A phenylalanine on a loop of histone acetyltransferase HPA2 from Geomicrobium stands out at this site, with two helices of a 65-residue minibinder gathered around its ring.

The target sequence: MIEYRDATNDDFERLVSLRTTAMIHDFKRHELDLNRTKEFFRKSFKAVYTQMLYMNDDWVGCVALHPDDEYDTELKHYYIHAAYRGKGIGKHVLQSIIERQRLDNKNLCLYVFKESAAIPMYEKHGFVEVEVGDFTHRLALWQKPPL

The starting binder: MDVEEMVDILKKIFEENFKKYGVREGFKFAVEKWKKFEKRLLRRGKRKSASYLKERLIELTMELI

Folding the sequences together gives this model.
């Protein structure tokens, strides 16, 4: 069972480390400087929207859910700790997030780098491309009936 | 115009249009201007400056992701 605990600003440094390991291939593909990616994360990280993920008191990752005017909820900063990857935990947590949003009558959206290894996982869960940028895809999951 | 001025212009375009229209449109306008700057740099043989500018542009995606 996954437990969700509120993040605080004191979590910033361990979230930087988590994000760097989760995104290292994307960062290298685009030749991004790690110090600069940290400074951008300092701006985008909002503790109020961020949950720390626990399994049996082990910290296994994080997720942020932001309000979105178009798709109700934007999924951001979704990372699983390296020690817990490849065990189906990321898929299980994503399914739980999707179900909670569905029960609350909310759609979901996200951005992902082109060529990200995460794209197949989102597509298997029904996310579809709603916009292609020069460097990113915007994916969305429609869960509520059209008005 | 040097590459640092180009970076400042891209960030200004991003921030101004982000405030008016949202982060997606802010990045779109920055990309459109970046394409013009990149062509100018490459025509002048300034490949390192073009790479530097592209890295600074892509960093703005951190506001999206």
């Amino acid at each position: 069972m996954i437990e969700y605990r509120d993040a605080t600003n004191d979590d910033f440094e361990r979230l930087v480390s988590l994000r760097t390991t989760a995104m290292i291939h994307d960062f290298k593909r685009h030749e991004l400087d790690l110090n600069r990616t940290k400074e951008f994360f300092r701006k985008s990280f909002k503790a109020v929207y961020t949950q720390m993920l626990y399994m049996n008191d082990d910290w296994v990752g994080c997720v942020a859910l932001h309000p979105d005017d178009e798709y109700d909820t934007e999924l951001k900063h979704y990372y699983i700790h390296a020690a817990y990857r490849g065990k189906g935990i990321g898929k299980h947590v994503l399914q739980s997030i999707i179900e909670r949003q569905r029960l609350d009558n909310k759609n979901l959206c996200l951005y992902v780098f082109k060529e990200s290894a995460a794209i197949p996982m989102y597509e298997k869960h029904g996310f579809v491309e709603v916009e292609v940028g020069d460097f990113t895809h915007r994916l969305a999951l429609w869960q509520k009936p059209p008005l | 115009m040097d590459v640092e001025e180009m970076v400042d212009i891209l960030k200004k375009i991003f921030e101004e249009n982000f405030k008016k229209y949202g982060v997606r449109e802010g990045f779109k306008f920055a990309v459109e201007k970046w394409k013009k700057f990149e062509k100018r740099l490459l025509r002048r043989g300034k490949r390192k400056s073009a790479s530097y500018l592209k890295e600074r542009l892509i960093e703005l995606t951190m506001e999206l992701i």

That ring is the target's F135. Binder helix 2 meets it and neighbouring D134, while helix 3 also reaches a hydrophobic surface that includes the target's L32, F40 and F113, bordered by the charges of E31 and R36. Every structure and every change in binding here is computed rather than measured. Each round mutates the running best, which at first is the starting binder.

We begin on helix 3, where the binder's R56 lies against the target's R36, positive beside positive. Should R56→E be carried forward?

Prediction: No; it seems to undermine binding severely. The variant cannot be placed reliably on the target, so no contacts explain the loss. Reversing a charge at an apparent repulsion does not always help.

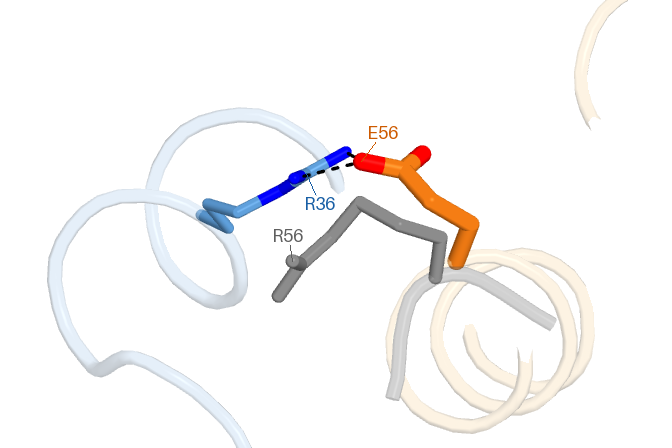
R56→E beside target R36, with the old side chain gray, the new one orange and target residues blue. These views use one predicted model apiece and draw its polar contacts as dashes; the text follows the consensus of the predictions, so the two can differ.

The binder's I58 rests on target H30, L32 and F135, while its E59 forms a salt bridge with R36 and touches F40. Relative to the running best, is the I58→V, E59→Y variant a tighter or a looser binder?

Prediction: Looser. Its position on the target is uncertain. Valine offers less hydrophobic surface and tyrosine has no charge to pair with R36, so either mutation could be responsible.

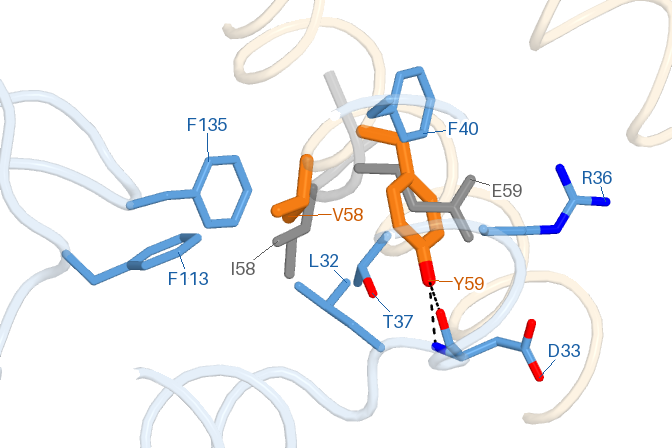
I58→V and E59→Y among target residues including L32, R36, F40 and F135.

Binder T61, further along helix 3, sits against the target's F113 and T136. Can you tell me whether binding gets worse or better with T61→R?

Prediction: Much worse, most likely. No dependable complex emerges. A long, charged arginine may simply not fit where a small threonine meets an aromatic ring.

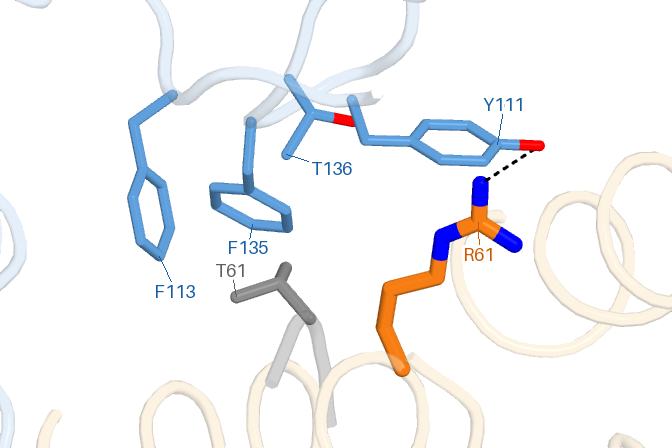
T61→R with target Y111, F113, F135 and T136.

Now consider binder E55 on the same helix, whose negative charge lies near that of target E31. Does the E55→K variant bind more tightly than the running best does?

Prediction: Yes, more tightly. The lysine lies along E31 and forms a salt bridge with it, so a repulsion has plausibly become an attraction. E55→K joins the running best.

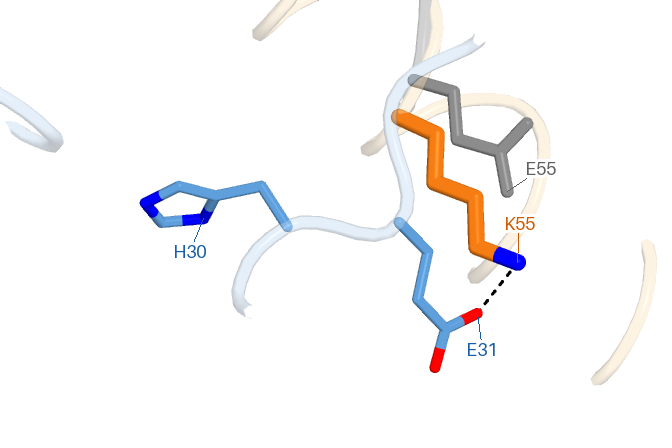
E55→K beside target H30 and E31.

Return to binder E59, paired with target R36 and leaning on F40. Should E59→K go into the design?

Prediction: No; it seems to weaken binding greatly. There is no trustworthy bound arrangement to inspect, but lysine would presumably cost the salt bridge and set a positive charge beside R36.

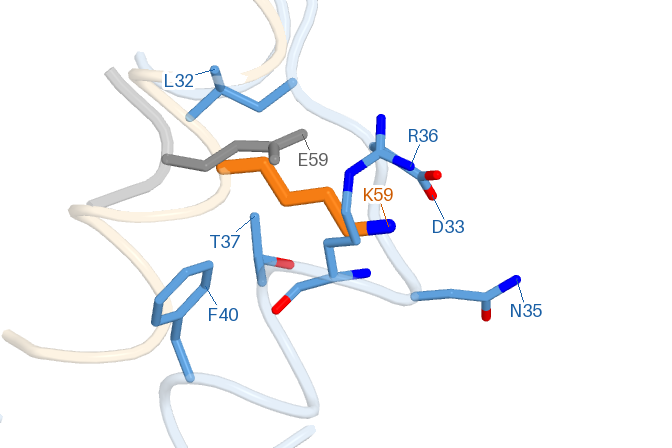
E59→K laid onto the earlier design's pose, near target D33, R36 and F40.

Near the end of helix 3, binder M62 nestles among the target's F27, F40 and F113. Relative to the running best, is the M62→F variant a tighter or a looser binder?

Prediction: Looser. The ring keeps those aromatic neighbours and also reaches target R19, L32 and T37. Elsewhere, binder R24 comes against target R138, and binder E63 loses its contact with F40. Touching more of the target need not mean fitting it better: a flexible methionine may follow the shape of this pocket more easily than a rigid ring can.

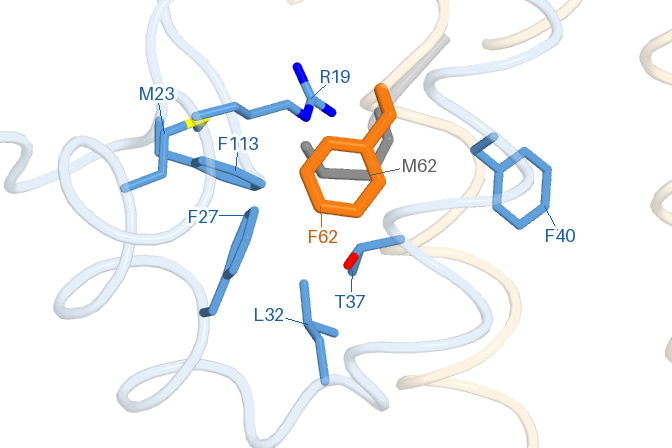
M62→F among target R19, F27, L32, T37, F40 and F113.

Binder K55 pairs with target E31, and binder L60 touches target F40. Does binding get worse or better with K55→G and L60→I together?

Prediction: Far worse, most likely. The binder finds no convincing placement. Glycine removes the charge and tends to destabilize helices, while isoleucine branches closer to the backbone than leucine does. We cannot separate their effects.

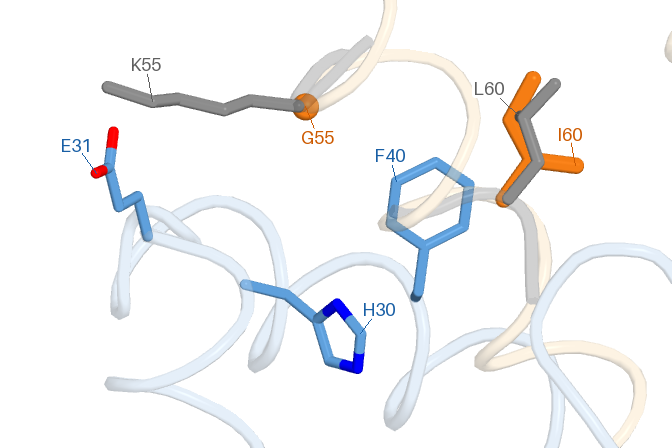
K55→G and L60→I with target H30, E31 and F40.

The binder's K55 and E59 form salt bridges with the target's E31 and R36, respectively. Does the K55→Q, E59→Q variant bind more tightly than the running best does?

Prediction: No, far less tightly. The modelled complex is too uncertain to read. Glutamine can make hydrogen bonds but carries no charge, which suggests that polarity alone is not enough at one or both of these positions.

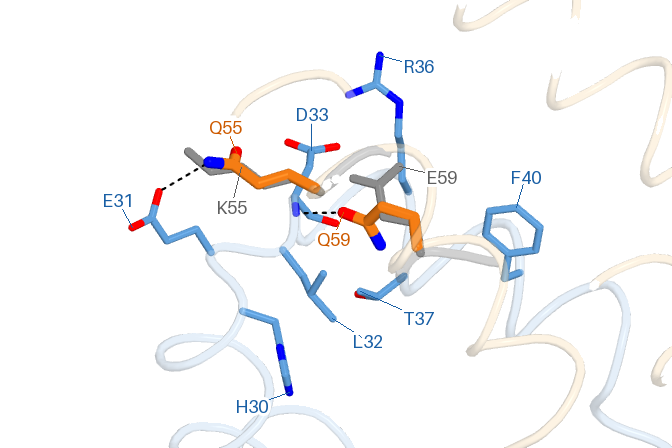
K55→Q and E59→Q near target E31, D33, R36 and F40.

Take binder K55 again, still paired with target E31, along with its helix neighbour L57, which lies on target F135. Should K55→R and L57→I be carried forward?

Prediction: Yes; together they seem to boost binding. R55 keeps the salt bridge and I57 stays on F135, while binder T61 gains a contact with that ring and binder K54 loses one. Arginine's broad charged group may suit E31, or the fit around F135 may have improved, but neither mutation can take the credit alone. Both enter the running best.

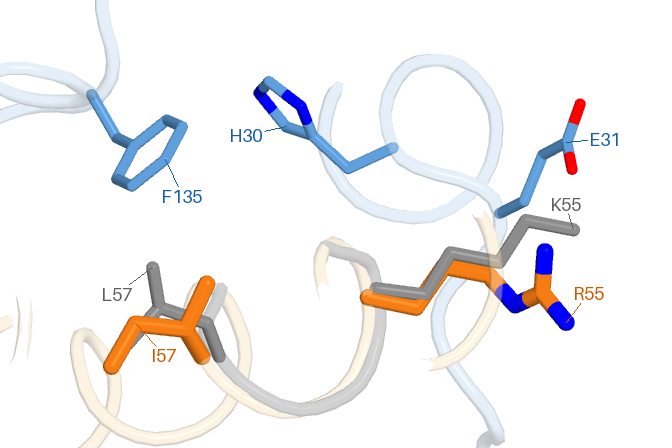
K55→R and L57→I with target H30, E31 and F135.

Over on helix 2, binder R24 forms salt bridges with target E70 and E131, although it also lies near the positive R138. Relative to the running best, is the R24→L variant a tighter or a looser binder?

Prediction: Looser. Leucine touches E131 but cannot pair with either acid, and the binder's last residue, I65, loses contact with target V112. The salt bridges appear to be worth more than any relief from R138.

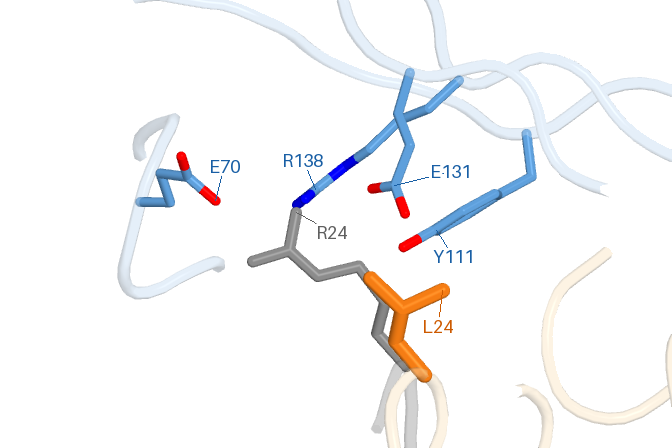
R24→L among target E70, Y111, E131 and R138.

Binder R55 pairs with target E31, and binder I58 is now surrounded by target H30, L32, F113 and F135. Can you tell me whether binding gets worse or better with R55→Y and I58→E?

Prediction: Much worse, most likely. With no credible structure of the complex, we can only reason from chemistry. Tyrosine gives up the positive charge, and glutamate would bring a charge into largely hydrophobic surroundings, where shedding its water is costly.

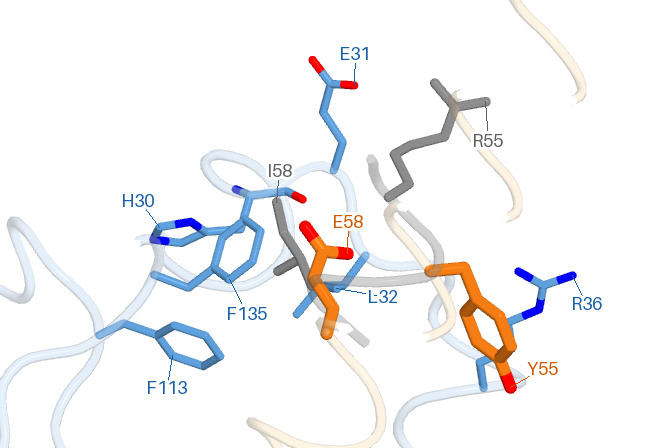
R55→Y and I58→E with target H30, E31, L32, F113 and F135.

Binder E59 has both a charged partner on the target, R36, and an aromatic neighbour, F40. Does the E59→F variant bind more tightly than the running best does?

Prediction: No, much less tightly. Where this variant would sit remains unclear. Whatever a ring might gain beside F40, it probably cannot make up for the missing attraction to R36.

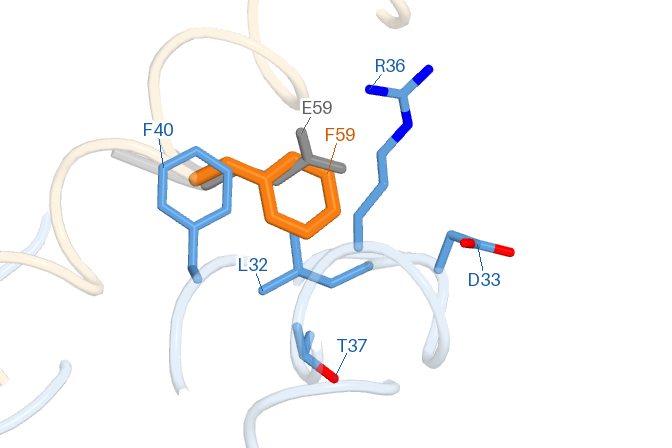
E59→F near target L32, D33, R36, T37 and F40.

The binder's own F27, on helix 2, rests against target F135, which binder K54 on helix 3 only grazes. Should F27→Y and K54→N go into the design?

Prediction: No; they seem to damage binding badly. Y27 hardly reaches F135, and N54 has no lasting contact with the target. Binder W34 takes over from V31 against target D134, while binder T61 and M62 come away from target T136 and F40, respectively. The added hydroxyl may unsettle the packing around F135, though asparagine, a poor helix former, could also contribute.

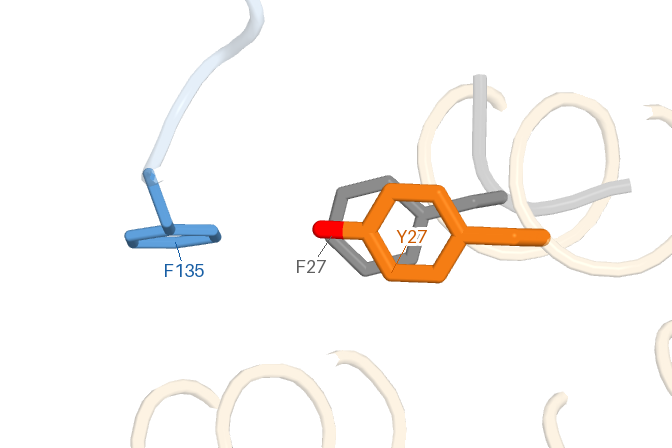
F27→Y on the binder beside target F135.

Look once more at binder R55 and its salt bridge to target E31. Relative to the running best, is the R55→D variant a tighter or a looser binder?

Prediction: Looser. Aspartate puts a negative charge back beside E31. Binder K54 regains target F135, but binder I58 slips off F113 and I65 off V112. As with the original glutamate, repulsion from E31 is the likely cost.

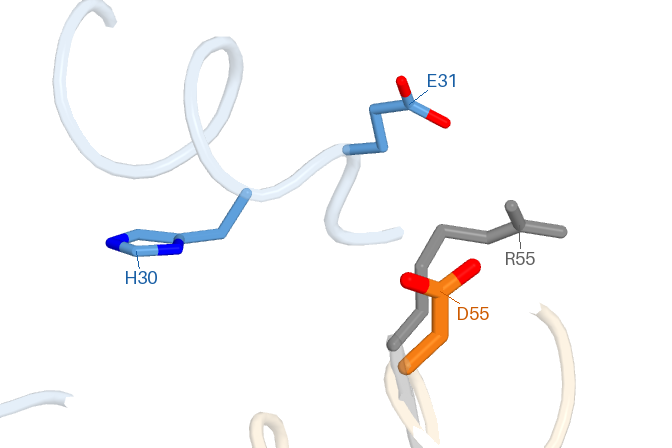
R55→D beside target H30 and E31.

Binder R24 pairs with target E70 and E131, and binder T61 touches target F113, F135 and T136. Does binding get worse or better with R24→L and T61→L combined?

Prediction: Worse, most likely. L24 lies against target Y111 and E131, and L61 keeps only F135. Binder M62 picks up target L32, but R55 loses its salt bridge, I57 leaves F135 and L60 leaves F40. The larger leucine may be nudging helix 3 aside, yet R24→L is unfavourable by itself, so we cannot pin the loss on T61→L.

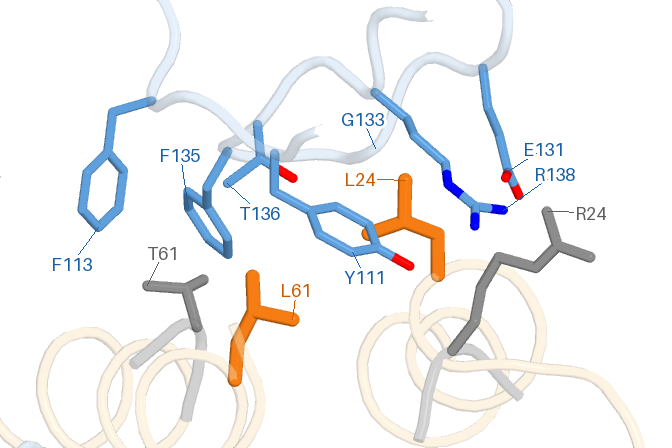
R24→L and T61→L with target Y111, F113, E131, F135 and T136.

Binder I58 sits among target H30, L32, F113 and F135, and next to it E59 meets R36 and F40. Does the I58→N, E59→Y variant bind more tightly than the running best does?

Prediction: No, far less tightly. N58 makes a hydrogen bond to H30 and still touches L32 and F135. Y59 lies on L32, R36 and F40 and bonds to the backbone of target D33, and some helix 2 contacts shift too. The new hydrogen bonds apparently do not repay the combined loss of a hydrophobic side chain and a salt bridge.

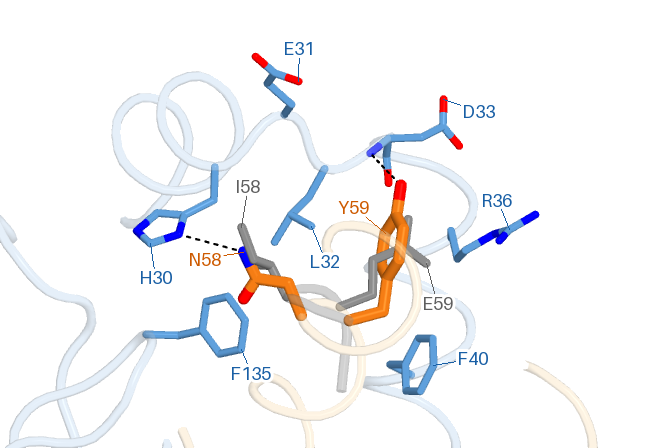
I58→N and E59→Y among target H30, L32, D33, R36, F40 and F135.

Binder K11, on helix 1, makes no consistent contact with the target, while binder E63, on helix 3, lies against target F40. Should K11→E and E63→A be carried forward?

Prediction: Yes; they seem to strengthen binding greatly. E11 forms a salt bridge with target R36 and touches F40, despite the nearby negative charge of target E39, and A63 stays on F40. More of helix 1 now takes part, with binder F14 on F40 and F18 on target K43, and binder R24 adds a hydrogen bond to target Y111. In exchange, binder E59, T61 and I65 lose touch with F40, F135 and V112, respectively. The new charge pair may draw helix 1 in, and the small, neutral alanine may make room for it, but neither mutation is tested alone. Both join the running best.

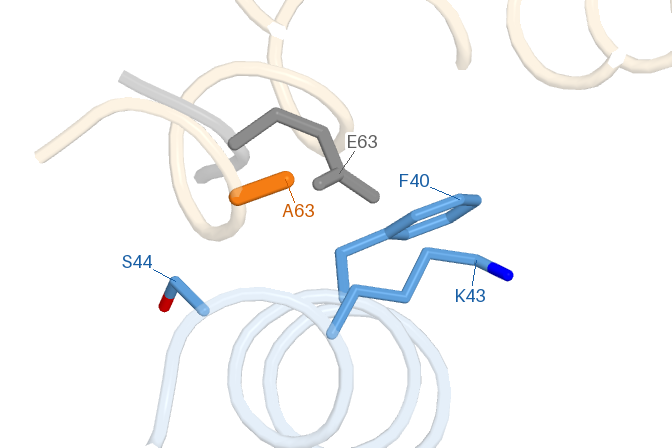
E63→A with target F40, K43 and S44.

Binder F18 now rests on target K43. Binder M62 contacts target F27, T37, F40 and F113, and its backbone makes hydrogen bonds to R19 and S44. Relative to the running best, is the F18→R, M62→Y variant a tighter or a looser binder?

Prediction: Looser. R18 still touches K43 but brings a like charge to it. Y62 adds packing against target R19, M23 and L32 while giving up F40 and the bond to S44. Among other shifts, binder I58 loses F113. Repulsion at position 18 and a ring too bulky for position 62 are both plausible causes, and the second would agree with M62→F.

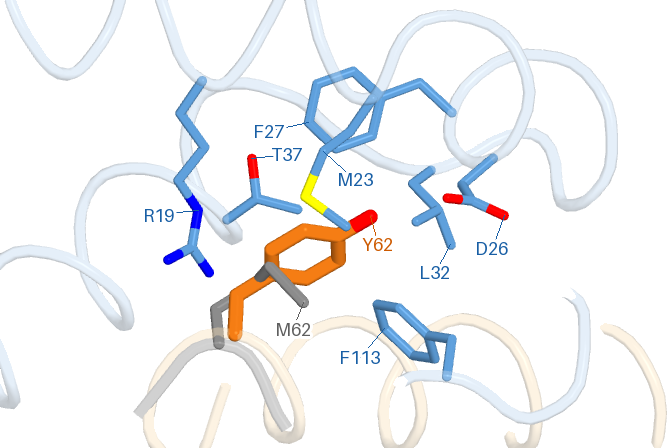
M62→Y among target R19, M23, F27, L32, T37 and F113.

The best design overall carries K11→E, E55→R (by way of lysine), L57→I and E63→A, and it is predicted to bind far better than the starting binder.

Its sequence: MDVEEMVDILEKIFEENFKKYGVREGFKFAVEKWKKFEKRLLRRGKRKSASYLKRRIIELTMALI

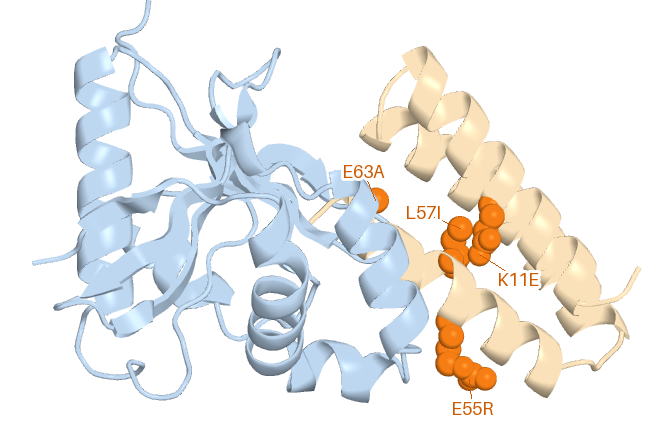
The whole final complex, with the target pale blue, the binder pale orange and the side chains that differ from the start as orange spheres.

So what does this target want from a binder? The predictions favour a hydrophobic centre of the right shape. Binder W34, I57 and I58 surround target F135, while I58, T61, M62 and I65 cover F113, and F14, L60, M62 and A63 gather on F40. Among the side chains tried, the preferences are isoleucine at 58, a small threonine at 61 and a flexible methionine at 62, with phenylalanine retained at 18 and 27.

Around that centre, the predictions favour complementary charges: arginine or lysine at binder position 55 for target E31, arginine at 24 for E70 and E131, and glutamate at 59 for R36. Glutamate at 11, together with alanine at 63, gives R36 another partner and brings helix 1 into the modelled interface.

They argue against an acid at 55, the loss of the charge at 24 or 59, arginine at 61 and an aromatic ring at 62. Polar side chains at 58 also look unfavourable, though they appear only alongside other mutations. And they favour arginine over glutamate at 56 despite its closeness to target R36, so an apparent clash of charges is worth testing before it is treated as a flaw.